# Substitutions in a minibinder against ChaB

The target is the cation transport regulator ChaB.

Target sequence: MPYHSLAELPDSVKDNLPKHAQEIYKEAYNSAWDEYKDPDDRRGDASREETAHRVAWSAVKQKYEKNENDNWVSKD

Starting binder sequence: NERLRKLIRAAFKLKRKASNKSKRLNRYFRAFLRVARRARRTTDEDELSSLIVQLDRIIAYMESTWVMGD

In silico complex, binder last:
């Protein structure tokens, strides 16, 4: 299911990412949800939800990194 | 190796969708090809396992680049 607000994101996302990264996560998740509705487009045996979560985290990791204090900070 | 073949098919599928419209996705694809060529040649199981993990990460970046329109 796509996410309509940041409040709907998983607790692991809301509790660990700054708001801007949460926006990236939500946008990437929803876009991946649409793109990967067909199982033949997915890698392995991943569900539509697992695929969308994986892609969303990859989008966040392109822009953010975890520092030595376990905080997610912008790479720029 | 079936896992390697599936990763290669997935990367080429993404490349076909993107064509030449995304410089960033094409850069990831070229990196993917370098690692995949090494993975196809190696006889070291530990190296192959490491390269497959690396290939999986590169495809995830290609996927996120594609869906975000970068």
């Amino acid at each position: 299911m796509p996410y309509h607000s940041l409040a709907e994101l998983p607790d692991s996302v809301k509790d660990n990412l700054p708001k801007h990264a949460q926006e990236i996560y939500k946008e990437a998740y929803n876009s991946a949800w649409d793109e990967y509705k067909d199982p033949d487009d997915r890698r392995g045996d991943a569900s539509r939800e697992e695929t969308a979560h994986r892609v969303a985290w990859s989008a966040v990791k392109q822009k953010y990194e975890k520092n030595e204090n376990d905080n997610w900070v912008s790479k720029d | 190796n079936e896992r390697l073949r599936k990763l290669i098919r997935a990367a080429f599928k993404l490349k076909r969708k993107a064509s030449n419209k995304s410089k960033r996705l094409n850069r990831y694809f070229r990196a993917f090809l370098r690692v995949a060529r090494r993975a196809r040649r190696t006889t070291d199981e530990d190296e192959l396992s490491s390269l497959i993990v690396q290939l999986d990460r590169i495809i995830a970046y290609m996927e996120s680049t594609w869906v975000m329109g970068d």

All structures and binding effects are computed predictions, not measurements.

(1) The first mutant carries K6N, in helix 1 of the binder, where Lys6 has no lasting contact with the target. The substitution pushes predicted binding upward from the starting design. Asn6 makes no lasting contact either, so the interface offers no explanation for the gain. K6N is kept, and this mutant becomes the baseline.

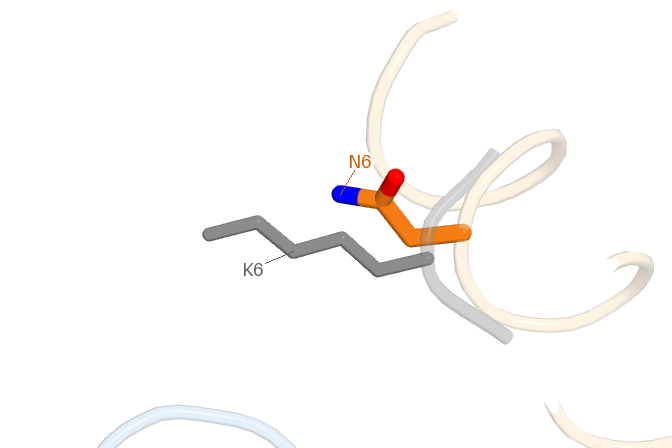
Close-up of K6N, with the old side chain gray and the new one orange; target residues are blue in close-ups, but none is near enough to appear here. Throughout, dashed lines are the polar contacts of just the one model drawn; the description keeps to bonds found in a majority of the models.

(2) K17L replaces the binder's Lys17, a helix 1 residue that forms a salt bridge with target Glu35. For the modelled complex, this is a strongly affinity-reducing change, and the baseline stands. The mutant cannot be placed reliably on the target. Leucine has no charge to pair with a carboxylate, which suggests that the lost ionic link helps to anchor helix 1.

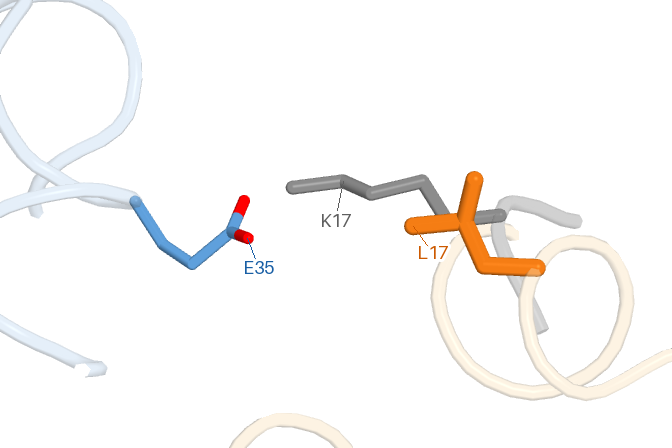
The binder's K17L substitution, shown with target Glu35.

(3) L14A shortens the binder's Leu14, which sits in helix 1 and only grazes target Tyr36. Given this substitution, the binder is expected to bind much worse than the baseline, so leucine stays. No dependable bound arrangement emerges. So faint a contact hardly explains the loss; leucine's bulk may instead support the binder's own helix packing.

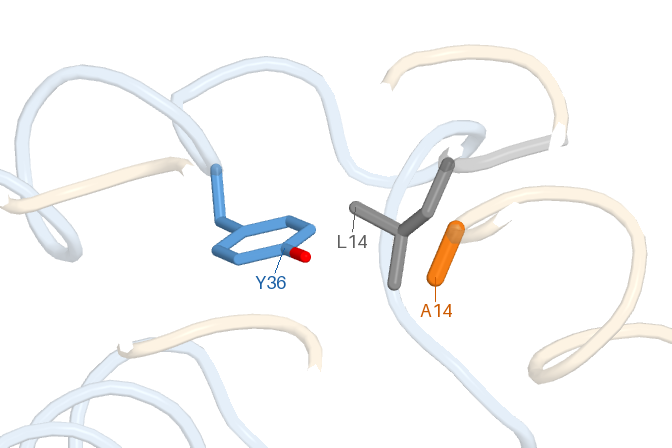
The binder's L14A substitution, shown with target Tyr36.

(4) Next is V67L in helix 3, where the binder's Val67 rests against target Ser31, Ala32, Glu35 and Val55. The result is a far looser predicted binder than the baseline and is set aside. Leu67 keeps the other contacts but loses Val55. Elsewhere, binder Ala60 meets target Arg54 and binder Glu63 gains a hydrogen bond to target Tyr36, while hydrogen bonds disappear between binder Lys13 and the target's Asp40 backbone and between binder Trp66 and target Glu35. The longer side chain probably fits poorly here and shifts the surrounding interface.

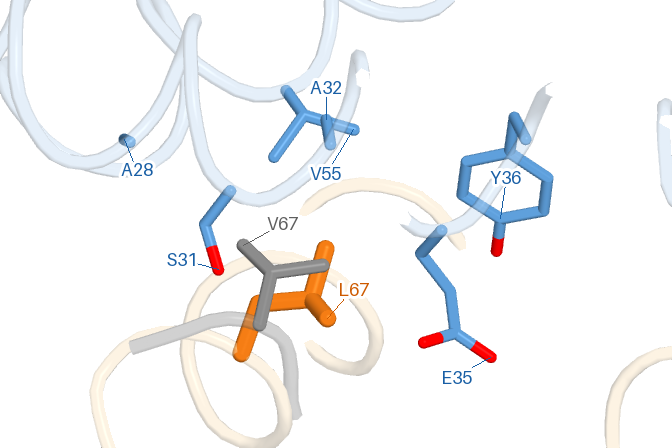
V67L among target Ala28, Ser31, Ala32, Glu35, Tyr36 and Val55.

(5) R24H alters helix 2, where the baseline's Arg24 donates a hydrogen bond to target Gln62. It pushes computed binding sharply downward and is not kept. His24 has no persistent partner on the target, and binder Tyr28 also loses its hydrogen bond to Gln62. Histidine is shorter and mostly uncharged, so arginine's reach or charge may be what matters.

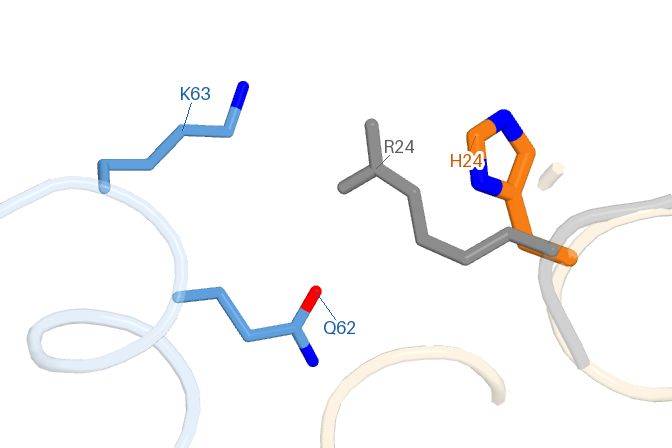
R24H with target Gln62 and Lys63.

(6) S64F replaces the binder's Ser64, a helix 3 residue that lies against target Ser58 and Ala59 and hydrogen-bonds to target Gln62. In the predicted complex, this variant greatly reduces affinity, and serine is retained. The mutant has no well-defined position on the target. A phenyl ring is probably too large for such a close approach between helices, and it lacks serine's hydrogen-bonding hydroxyl.

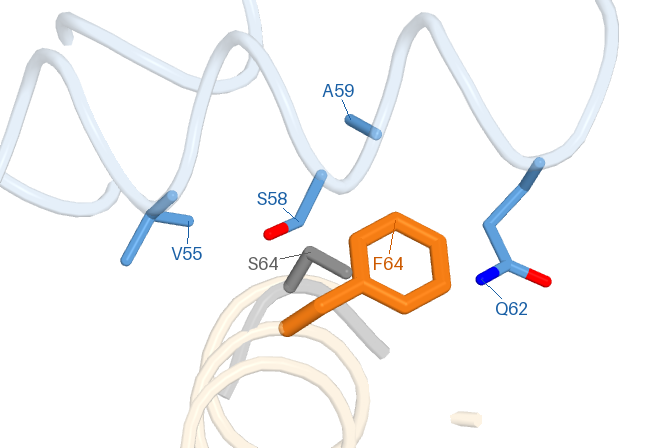
S64F with target Val55, Ser58, Ala59 and Gln62.

(7) L14G removes the side chain of binder Leu14, the helix 1 residue that brushes target Tyr36. With glycine here, the binder is predicted to bind far worse, and the baseline is unchanged. As with alanine, the model settles on no reliable complex. Both results point to a need for side-chain bulk, and glycine may also loosen the helix.

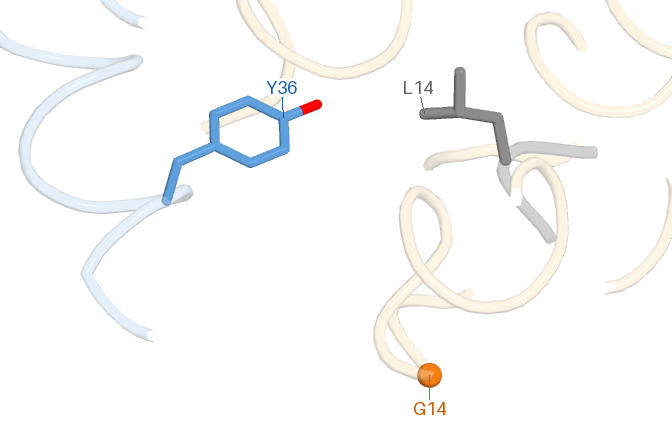
L14G laid onto the baseline's pose, with target Tyr36.

(8) Under evaluation here is I59G in helix 3, where binder Ile59 leans on target Arg43. The mutant is a tighter predicted binder and becomes the baseline, now carrying K6N and I59G. Gly59 scarcely reaches Arg43, but binder Leu7 now contacts that arginine, and backbone hydrogen bonds appear between binder Asp56 and Arg43 and between binder Ala60 and target Ser58. Removing the branched side chain plausibly lets the two surfaces settle closer together.

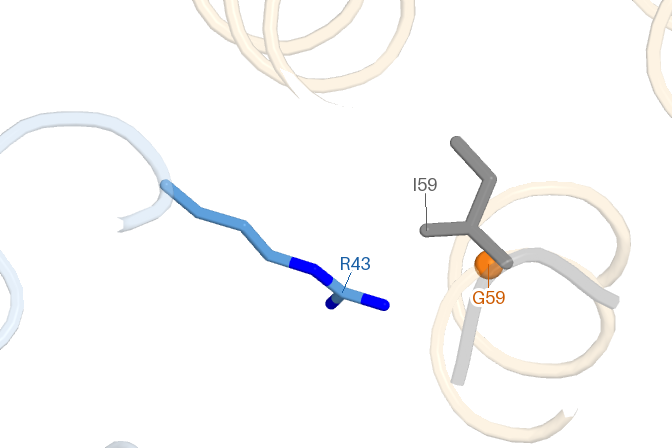
I59G beside target Arg43.

(9) R24Q changes binder Arg24 in helix 2, which in the current baseline only skims target Gln62. The substitution drives predicted binding steeply downward and is dropped. No trustworthy binding geometry is obtained. The marginal contact does not account for this, but glutamine and histidine both give up length and a full positive charge, either of which may matter.

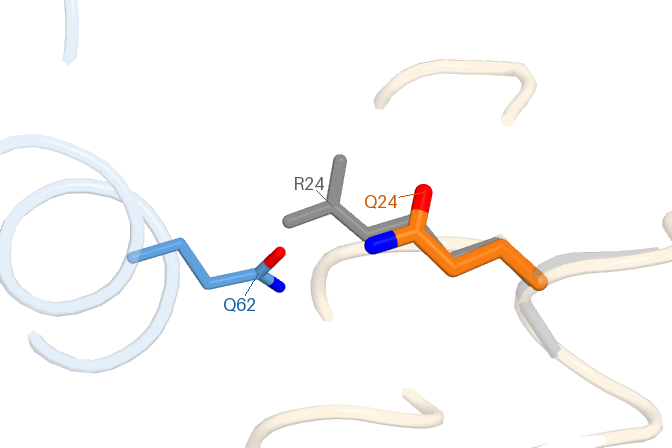
R24Q laid onto the baseline's pose, with target Gln62.

(10) E63Q swaps a carboxylate for an amide in helix 3, where binder Glu63 forms salt bridges with target Arg43 and Arg54 and sits against target Val55. For the complex, this is computed to be a severely affinity-reducing change, so glutamate stays. The mutant's placement on the target is uncertain. Because glutamine is nearly the same size, the negative charge shared by the two arginines is probably the essential feature.

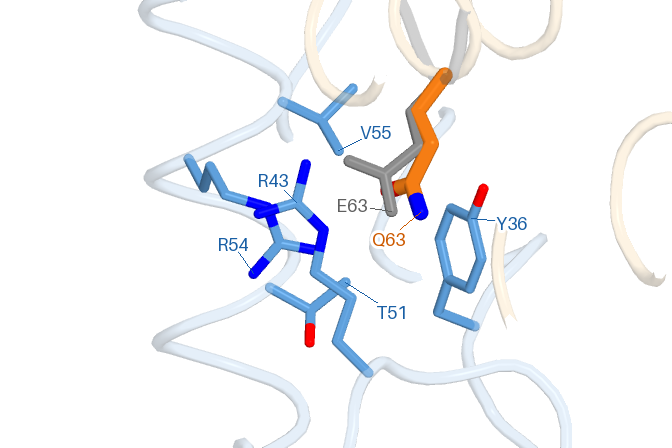
E63Q laid onto the baseline's pose, with target Tyr36, Arg43, Thr51, Arg54 and Val55.

(11) S19G falls in a binder loop, where Ser19 makes no sustained contact with the target. If the binder is given this substitution, it is expected to bind better, and S19G joins K6N and I59G in the baseline. Gly19 does not engage the target either, so contacts leave the gain unexplained. Glycine may ease the turn between helices 1 and 2.

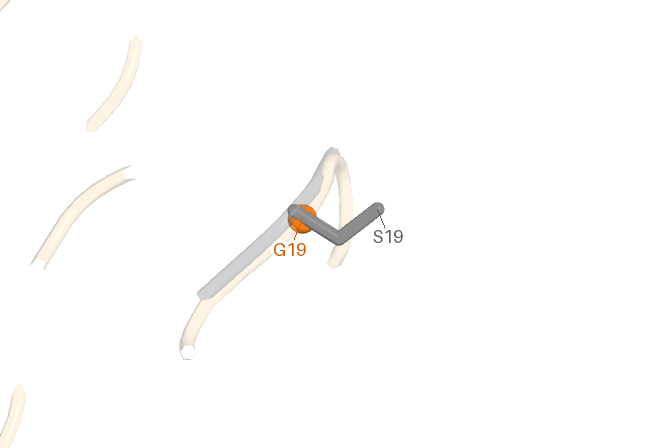
S19G, with no target residue close enough to be drawn.

(12) The next mutant is Y61R in helix 3. Binder Tyr61 lies along target Ser58, Lys61 and Gln62, with backbone hydrogen bonds to Ser58 and Gln62. The resulting binder is modelled as looser than the baseline and is not adopted. Arg61 keeps only the backbone bond to Gln62. Binder Glu63 gains packing against target Tyr36 and Arg43 but loses its salt bridge to target Arg54, and binder Asp56 loses its backbone bond to Arg43. A positive charge near target Lys61 and Lys75 may disturb the seating of the helix.

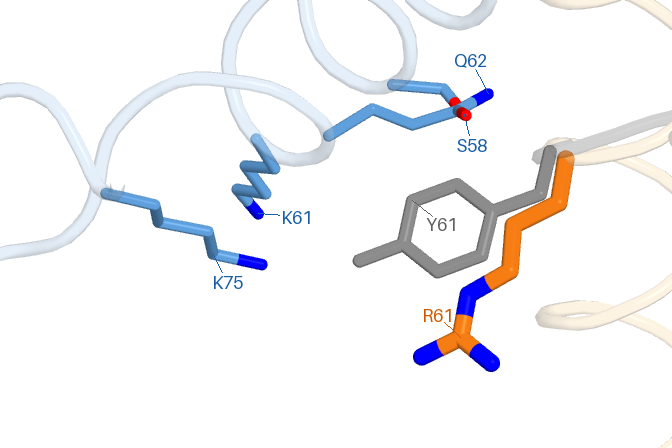
Y61R with target Ser58, Lys61, Gln62 and Lys75.

(13) K13E reverses a charge in helix 1, where binder Lys13 hydrogen-bonds to the backbone of target Asp40 and both touches and forms a salt bridge with target Asp41. It pushes modelled binding far downward, and lysine is kept. The prediction yields no credible docked arrangement. A carboxylate facing two aspartates is likely to be repelled, and it cannot donate lysine's hydrogen bond.

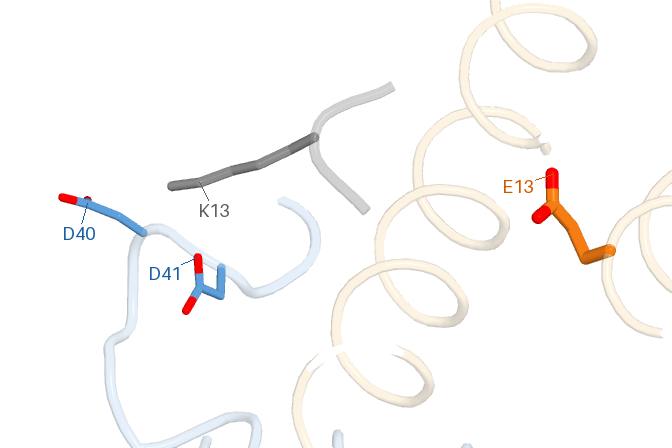
K13E laid onto the baseline's pose, with target Asp40 and Asp41.

(14) N6M replaces binder Asn6 in helix 1, which in this baseline rests on target Gly44. For the bound pair, the variant is predicted to be roughly affinity-neutral, and Asn6 remains. Met6 contacts target Arg43 instead, while binder Lys13 loses its packing and salt bridge with target Asp41. The new contact may offset those losses, and the position appears to accept either a polar or a nonpolar uncharged residue.

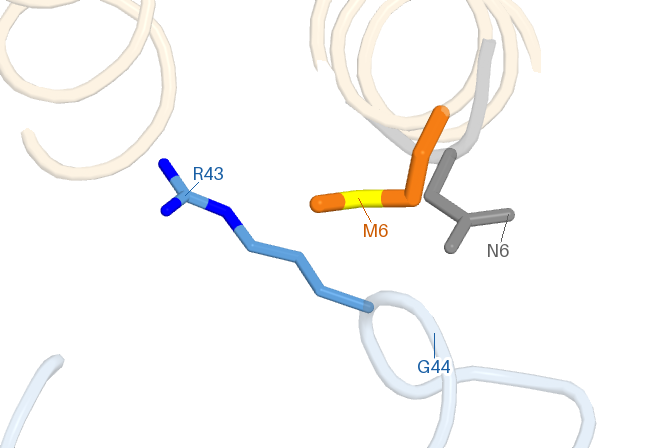
N6M with target Arg43 and Gly44.

(15) L14F puts an aromatic ring in place of binder Leu14, still in glancing contact with target Tyr36. Given this substitution, the binder is expected to bind worse, so the baseline holds. Phe14 makes no more of Tyr36 than leucine does. Binder Glu63 gains a hydrogen bond to that tyrosine, but binder Asn6, Leu7 and Lys13 lose their packing against target Gly44, Arg43 and Asp41, respectively. The ring may displace helix 1. With the larger losses for alanine and glycine, this suggests that leucine's intermediate size fits best.

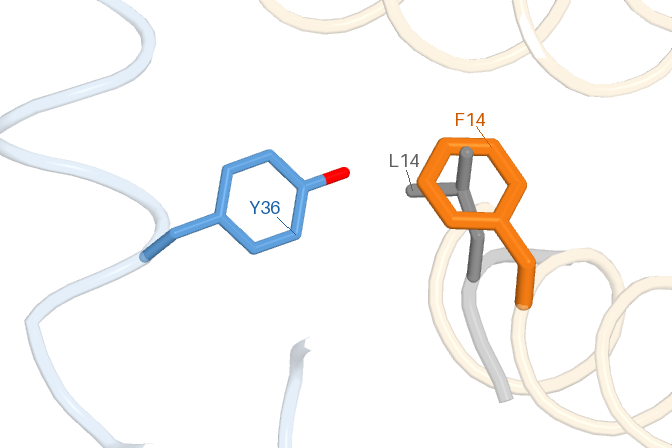
L14F beside target Tyr36.

(16) Y61A trims binder Tyr61 in helix 3, which contacts target Ser58, Lys61 and Gln62. The mutant is about as tight a predicted binder as the baseline, which keeps its tyrosine. Ala61 gives up the packing but preserves the backbone hydrogen bonds to Ser58 and Gln62. The ring therefore seems dispensable, and the loss with arginine more likely reflects what that residue introduces.

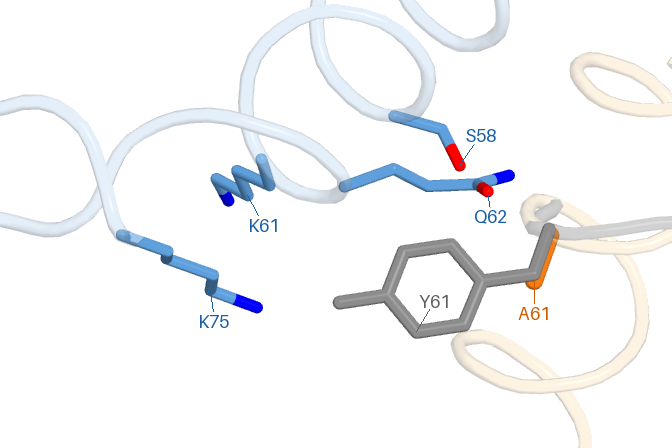
Y61A with target Ser58, Lys61, Gln62 and Lys75.

(17) M68R lies near the end of helix 3, where binder Met68 nestles against target Glu27 and Ala28. It sends predicted binding sharply downward and is discarded. Arg68 leaves both partners and touches target Ala59, forming no salt bridge with Glu27. Despite the nearby acid, this patch appears to prefer a flexible nonpolar side chain.

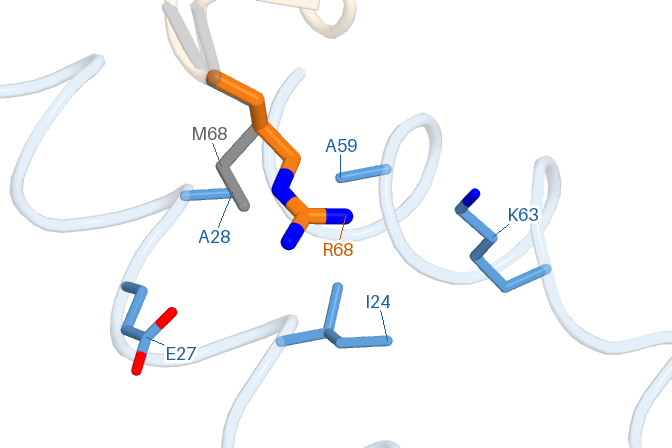
M68R with target Ile24, Glu27, Ala28, Ala59 and Lys63.

(18) K17L is made again, now on the baseline that includes I59G and S19G, where binder Lys17 forms salt bridges with both Glu35 and Asp41 of the target. In this complex, the variant greatly reduces computed affinity and is not kept. Leu17 finds no stable target contact. Binder Glu63 gains packing against target Arg43, but binder Asn6 and Lys13 lose theirs against target Gly44 and Asp41, and binder Tyr61 loses its backbone bond to target Ser58. A large loss on two different baselines supports the inference that lysine's charge helps position helix 1.

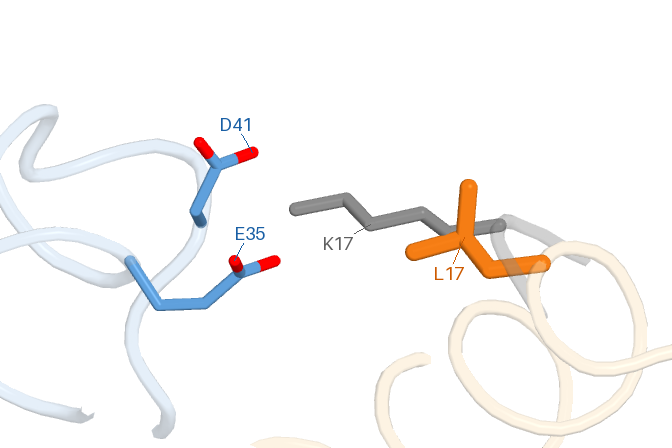
K17L with target Glu35 and Asp41.

The best design overall combines K6N, S19G and I59G. It is predicted to bind far better than the starting design, and its interface is modelled with confidence.

Final binder sequence: NERLRNLIRAAFKLKRKAGNKSKRLNRYFRAFLRVARRARRTTDEDELSSLIVQLDRIGAYMESTWVMGD

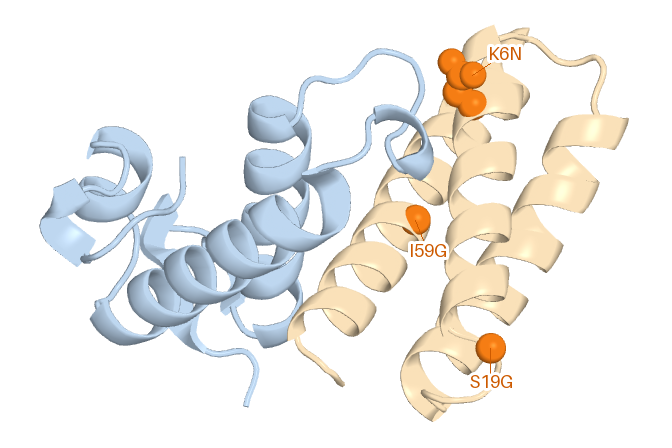
The whole final complex, with the target pale blue, the binder pale orange and the side chains that differ from the start as orange spheres.

Against ChaB, the predictions favor a binder that matches two oppositely charged patches. Helix 1 should present positive side chains, Lys13 and Lys17, to target Glu35, Asp40 and Asp41. Helix 3 should present a negative one, Glu63, to target Arg43 and Arg54. Binder Asp56 also pairs with Arg43, although no substitution tests its importance.

Further along helix 3, the predictions favor a close fit: a small polar Ser64 against target Ser58, Ala59 and Gln62, a compact Val67 against target Ser31, Ala32, Glu35 and Val55, and a nonpolar Met68 against target Glu27 and Ala28. Binder Thr65 and Trp66, also untested, add hydrogen bonds to target Gln62 and Glu35, respectively. Glycine is preferred to isoleucine at binder position 59, apparently making room around target Arg43, while position 61 accepts tyrosine or alanine. At binder positions with little direct contact, the preferences are asparagine or methionine at 6, leucine at 14, glycine at 19 and arginine at 24.

The predictions disfavor reversing the binder's charge at position 13 or removing it at 17 or 63, enlarging the side chain at 64 or 67, and placing arginine at 61 or 68. They also caution against treating Leu14 and Arg24 as freely replaceable merely because they make so little contact with the target.